Client: The target is the intracellular proteinase inhibitor BsuPI domain-containing protein from Halobacteria.

Target sequence: MSPADGPTGKREDRHGFDDTKSPITDALGKFVPQAIVKRSLSLSVRTDKETYAPGEPVELTVEIENRLPLPVAVHTPTHRLWGWTVDGELEASDEQIYLPESPSKLSFRAGERKVLTQTWNGLLKRVGDDDTPTRWVEPTCGVHEIGAYLALDGTRPEDTTEIRIAD

Starting minibinder: GENDFKIIVSPKKRTLEIYGENGGILEFENLPDEIIKEFLELYKSILEILKNDPEVKIYKNKLEFEEDGKKYILPSLEEVEEELKKLQ

Predicted starting complex, target first:
Amino acid sequence: MSPADGPTGKREDRHGFDDTKSPITDALGKFVPQAIVKRSLSLSVRTDKETYAPGEPVELTVEIENRLPLPVAVHTPTHRLWGWTVDGELEASDEQIYLPESPSKLSFRAGERKVLTQTWNGLLKRVGDDDTPTRWVEPTCGVHEIGAYLALDGTRPEDTTEIRIAD
Amino acid sequence: GENDFKIIVSPKKRTLEIYGENGGILEFENLPDEIIKEFLELYKSILEILKNDPEVKIYKNKLEFEEDGKKYILPSLEEVEEELKKLQ
Repeated sequence: MSPADGPTGKREDRHGFDDTKSPITDALGKFVPQAIVKRSLSLSVRTDKETYAPGEPVELTVEIENRLPLPVAVHTPTHRLWGWTVDGELEASDEQIYLPESPSKLSFRAGERKVLTQTWNGLLKRVGDDDTPTRWVEPTCGVHEIGAYLALDGTRPEDTTEIRIAD
Repeated sequence: GENDFKIIVSPKKRTLEIYGENGGILEFENLPDEIIKEFLELYKSILEILKNDPEVKIYKNKLEFEEDGKKYILPSLEEVEEELKKLQ
């Protein structure tokens, strides 16, 4: 019943070799410019509802798809792989976040779709200073933009959707 | 500057040379039909993605775009198909 092959060596390498017998696909995976790889990744964002009360939590679902029929990878300049925004503000906050350079890698199998979830608590974070505390503010009623992006240098896969906040 | 991604077909050598962003060259001789078909499907997928990108310029015989000061030029699928037929 064992999966049975580690110690028996690699006499069956031809099975793995058959899986990798496409020299053009292997070669192109090494030479596809990152400018093309980035464009082959699509990102979409959606929310659980269209309309919310002020301060009501919003559930975000982000999907990232590799549209190429081969494995690809991209690199981010920091450990942040992706981000979400409200009206263009990262994580619905005016906080200035500095992330040191710490390159990270995100890999996709051929045609892979990754699904990410995030909850926004429905409030805007407003940081204070030495004399004022952090505040949590209700957004105004009306239309707000929810966004998400893959944190690449240069061209980024990204998407936005709209929600309404109403009493 | 110079183009960083291009595909060159060499009918005399019966090879397909692929130049990538890192300057590598791959040469294939007497390509089996299966490999040519697989390459054409991959190339078609790349072109279909690029055709829907607003930053890509579409010409009769090529697609072009720029990123980070580099220019990328991809010949049309028809041109690549015709060149690959010469290898068979």

How does the binder sit?

Consultant: The structures and binding changes here are computational predictions, not measurements. The binder's first helix lays I35, F39 and L42 along target I24 and L28, while S45 and I49 meet the target's R67–L70 loop. Binder strand residues I18, L26 and F28 add hydrophobic cover. Binder F65 rests on target A35, I36 and R39, and binder D53, E55 and E67 form salt bridges to that arginine.

Client: What does I18D+L26T do?

Consultant: It is predicted to be harmless but no gain, so the start remains the incumbent. On the binder's strands, D18 gives up isoleucine's contact with target L28, and T26 only grazes target F31, where leucine covers A27 and F31. The pose shifts, and the contacts don't explain why these losses cost so little.

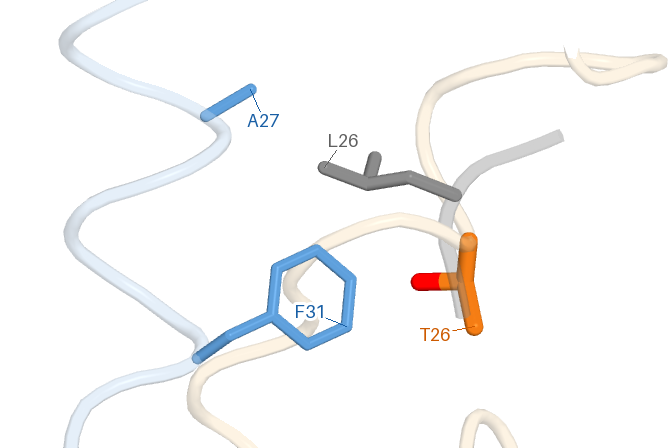
L26T near target A27 and F31, with the old side chain gray, the new one orange and target residues blue. The close-ups each come from a single predicted structure, whose polar contacts are dashed; the text goes by what most predictions agree on, which may be fewer bonds.

Client: And I35E+L42K?

Consultant: The modelled interaction gets stronger, making this the incumbent. In the first helix, E35 only brushes target P23 and I24, which isoleucine covers. K42 keeps leucine's contacts with target P69 and L70, trades L28 for T25, and hydrogen-bonds to the P69 backbone. Lysine's long stem and polar tip may suit this spot, though neither mutation is tested alone.

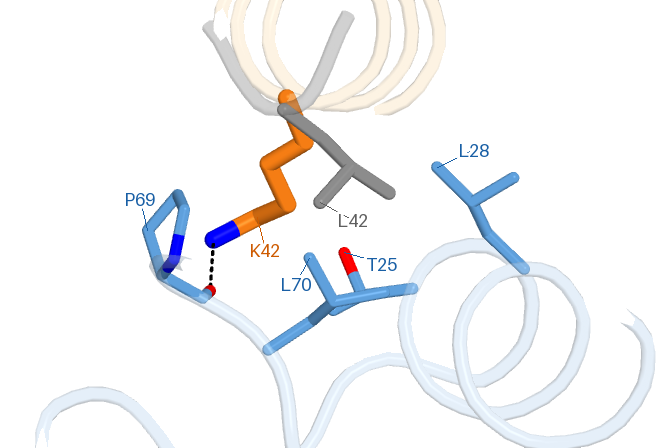
L42K among target T25, L28, P69 and L70.

Client: What about G24V+F28I?

Consultant: That is predicted to be very harmful. In the incumbent's third strand, G24 skims target F31 and F28 lies against target P23 and I24. The candidate has no reliable placement, so crowding by valine or loss of the ring's reach are only guesses.

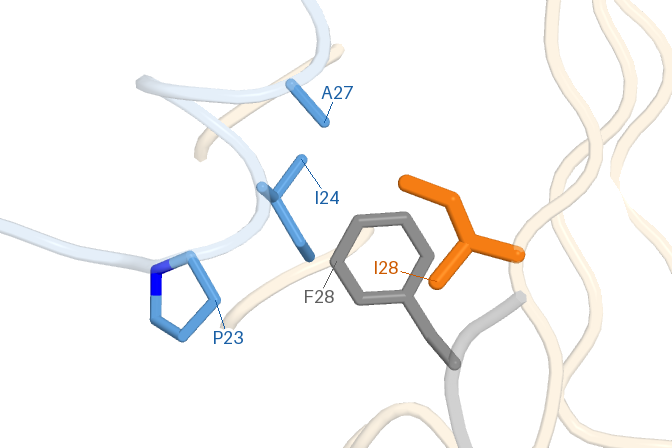
F28I beside target P23, I24 and A27.

Client: How does E35F+F39Y fare?

Consultant: The modelled interaction gets weaker. Binder F35 sits more fully on target I24 than glutamate does, but its helix neighbor Y39 loses I24, keeping only L28. Binder K42 also loses its backbone hydrogen bond. The added bulk may unsettle the helix.

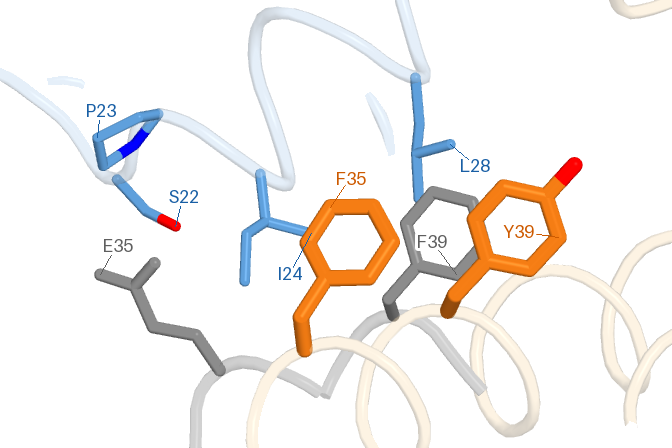
E35F+F39Y with target S22, P23, I24 and L28.

Client: And F28W+D53E?

Consultant: Predicted binding is much weaker. The larger ring at binder position 28 keeps target I24 but exchanges P23 for A27. In the binder loop, E53 preserves aspartate's salt bridge to target R39. Elsewhere, binder L50 leaves R39 and binder E67 loses a hydrogen bond to the target T155 backbone, suggesting a disturbed fit.

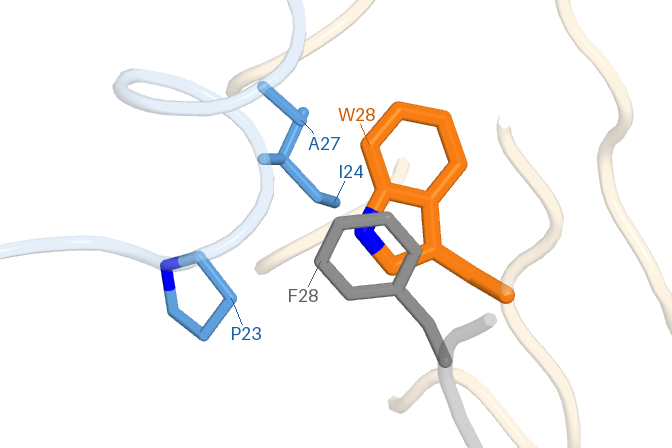
F28W next to target P23, I24 and A27.

Client: What happens with L26N+L74E?

Consultant: The pair is predicted to be strongly harmful. Binder position 26 moves from target A27 to F31, and E74 hardly reaches target I36, which leucine lies against. Both strand positions turn polar beside hydrophobic surface, which probably offers little return for shedding water.

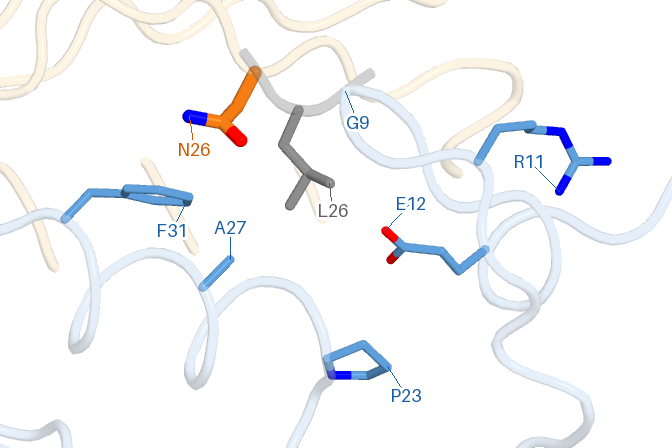
L26N with target residues including P23, A27 and F31.

Client: How about S45M+F65M?

Consultant: It is predicted to be harmful. The methionines keep their predecessors' target partners: P69 for helix position 45, and A35, I36 and R39 for strand position 65. Binder I46 does lose target L28. Flexible chains may fit less snugly, but the contacts explain little.

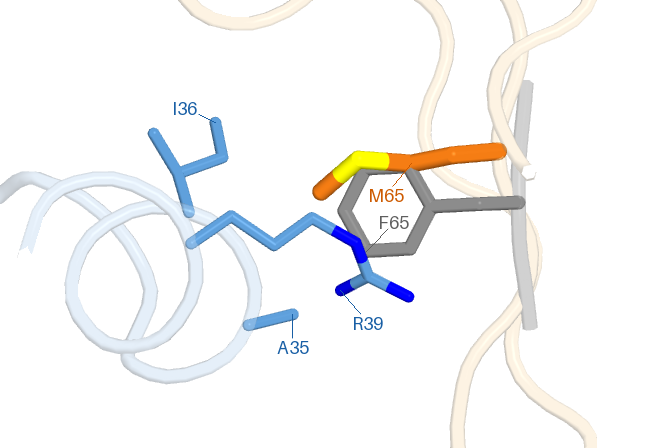
F65M against target A35, I36 and R39.

Client: And E35M+E67R?

Consultant: The modelled interaction gets far weaker, with no trustworthy pose. The incumbent's E35 makes only glancing contact, but its strand residue E67 forms salt bridges with target K38 and R39 and hydrogen-bonds to T155. Arginine there would plausibly repel those positive charges.

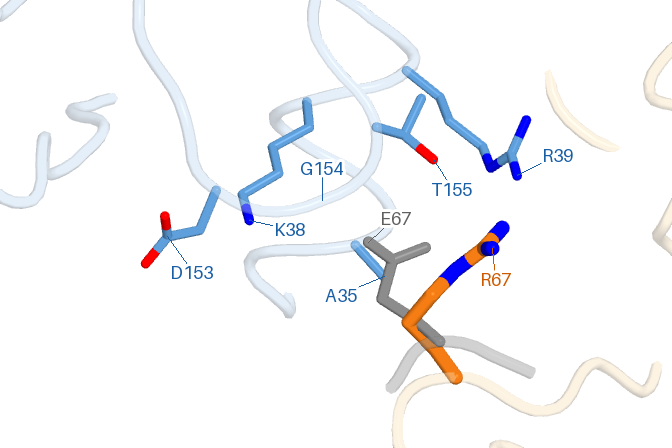
E67R near target A35, K38, R39 and T155.

Client: What of E35D+I49K?

Consultant: It is predicted to be very harmful, and no dependable pose emerges. D35 shortens a lightly engaged binder side chain. Further along the helix, I49 normally nestles against target S40, R67 and L68, so lysine may bring unwelcome charge near that arginine.

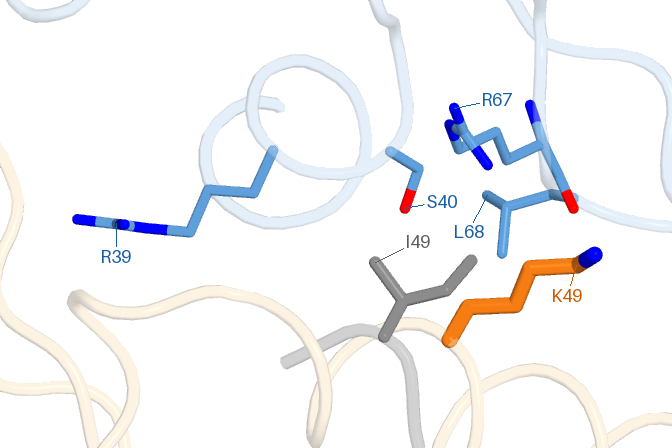
I49K among target R39, S40, R67 and L68.

Client: How does F28V+E67L compare?

Consultant: Much weaker binding is predicted. Binder V28 has no lasting contact, whereas phenylalanine reaches target P23 and I24. Binder L67 touches target A35 and R39 but cannot make glutamate's salt bridges or hydrogen bonds. Either loss could matter.

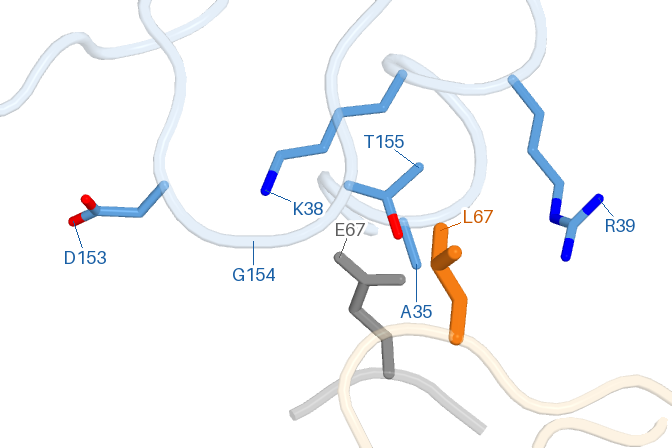
E67L beside target A35, K38, R39 and T155.

Client: And K42F+E67R?

Consultant: The modelled interaction weakens sharply, leaving no credible arrangement to inspect. Phenylalanine cannot supply lysine's hydrogen bond to target P69, and binder position 67 again turns positive beside target K38 and R39. Both are plausible causes.

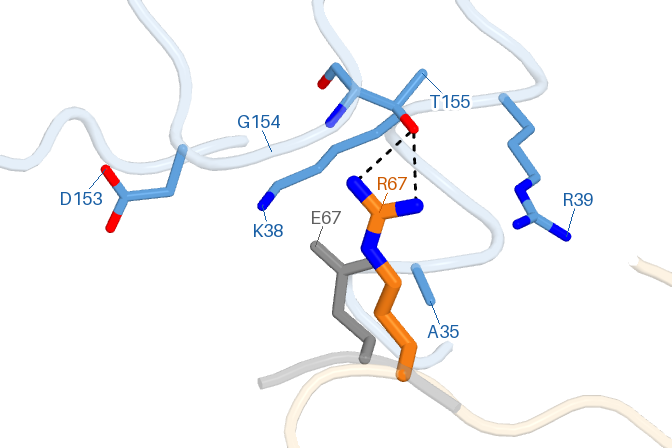
E67R with target K38, R39 and the D153–T155 stretch.

Client: What about K42R+I49V?

Consultant: These conservative helix mutations are predicted to be very harmful. Binder R42 hydrogen-bonds to target T25 and touches L28, but abandons P69 and L70. The shorter V49 meets target R39 and S40, losing R67 and L68. Both let go of the same target loop, which may explain the drop.

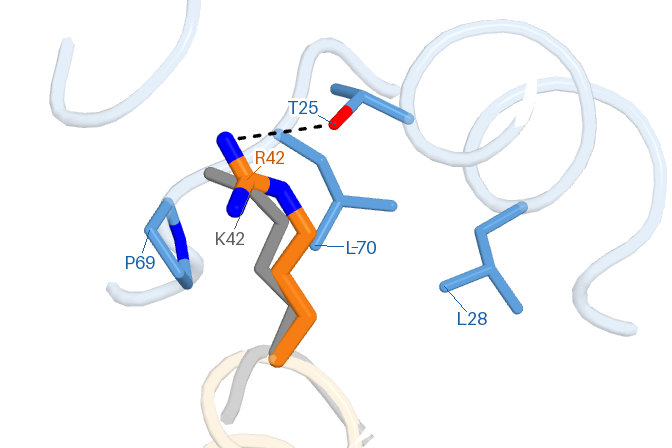
K42R amid target T25, L28, P69 and L70.

Client: And Y19H+S45A?

Consultant: This candidate is predicted to be helpful and becomes the incumbent. Binder strand residue H19 grazes target F31, as tyrosine does, and A45 keeps serine's contact with target P69. Binder F5 gains contact with F31. Alanine favors helices and may suit the nonpolar proline, but its share is unknown.

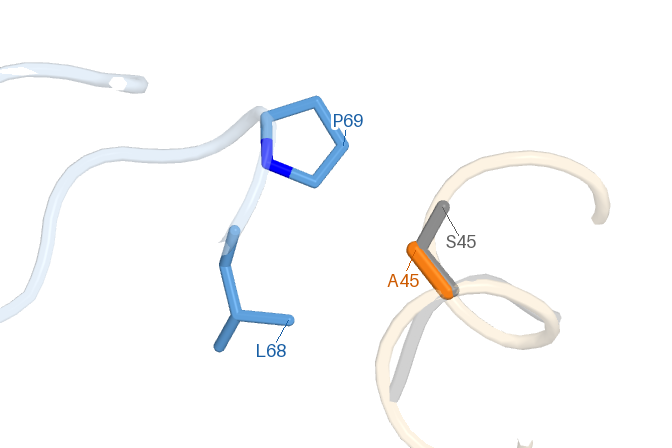
S45A beside target L68 and P69.

Client: What does L16I+E64I do?

Consultant: The modelled interaction gets stronger, so both strand mutations carry forward. Binder I16 settles against target I24, which leucine only brushes, although binder L31 loses I24 and binder L74 loses target I36. Position 64 makes no consistent target contact either way, so any contribution from it is probably indirect, perhaps through isoleucine's preference for strands.

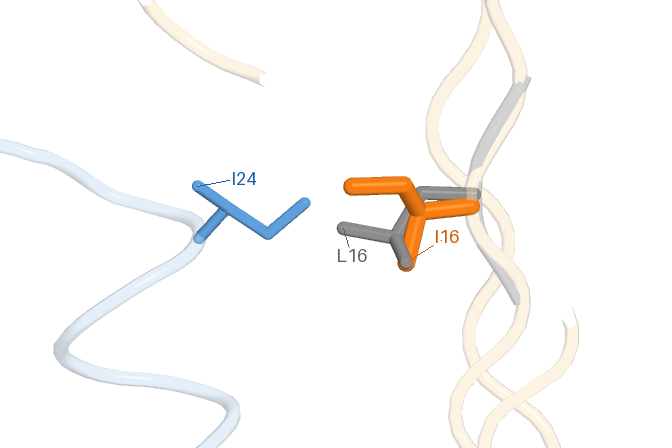
L16I near target I24, with the old binder laid onto the new pose.

Client: And E21F+F65W?

Consultant: That is predicted to be severely harmful. Binder loop residue F21 touches target P33, as glutamate does. Binder W65 keeps target I36 but loses A35 and R39, suggesting that the bigger ring cannot sit as phenylalanine does.

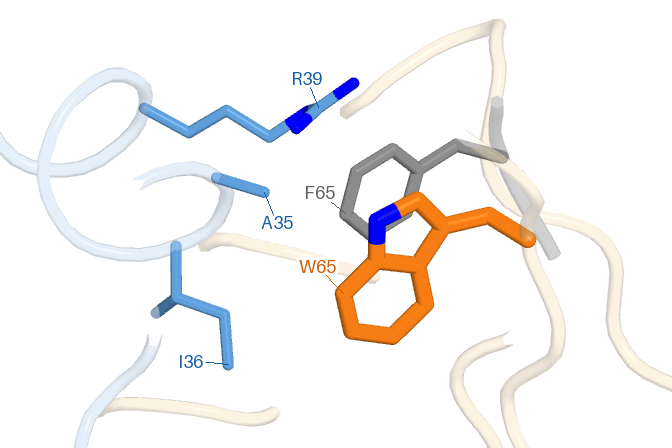
F65W with target A35, I36 and R39.

Client: Which design comes out best?

Consultant: The incumbent carrying L16I+Y19H+I35E+L42K+S45A+E64I. It is predicted to bind far better than the start, with a confidently modelled interface.

Final sequence: GENDFKIIVSPKKRTIEIHGENGGILEFENLPDEEIKEFLEKYKAILEILKNDPEVKIYKNKLIFEEDGKKYILPSLEEVEEELKKLQ

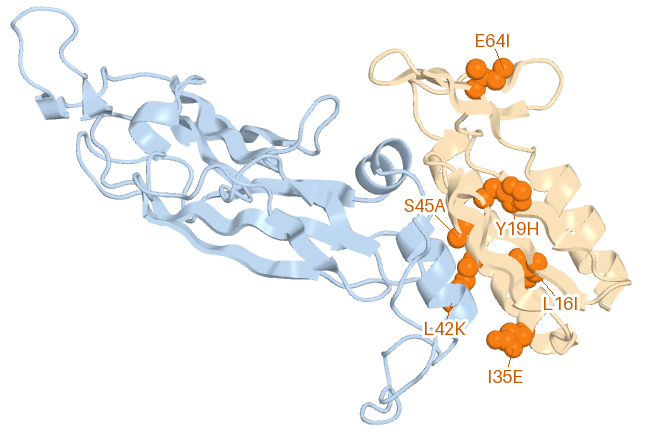
The final complex, with the target pale blue, the binder pale orange and side chains that differ from the start as orange spheres.

Client: So what does this target want?

Consultant: Since the mutations come in pairs, single-position preferences are inferences. The predictions favor hydrophobic cover over target I24, L28 and F31, supplied by binder I16, I18, L26, F28 and F39, although positions 18 and 26 tolerate one polar pairing. Along the target's R67–L70 loop, they favor binder K42 for its backbone hydrogen bond, a small residue at 45 and isoleucine at 49. Around target K38 and R39, they favor acidic binder residues at 53, 55 and 67, with F65 alongside. They argue against resizing the binder's phenylalanines at 28 and 65, replacing its K42, removing its acid at 67, or placing positive charge at its positions 49 and 67.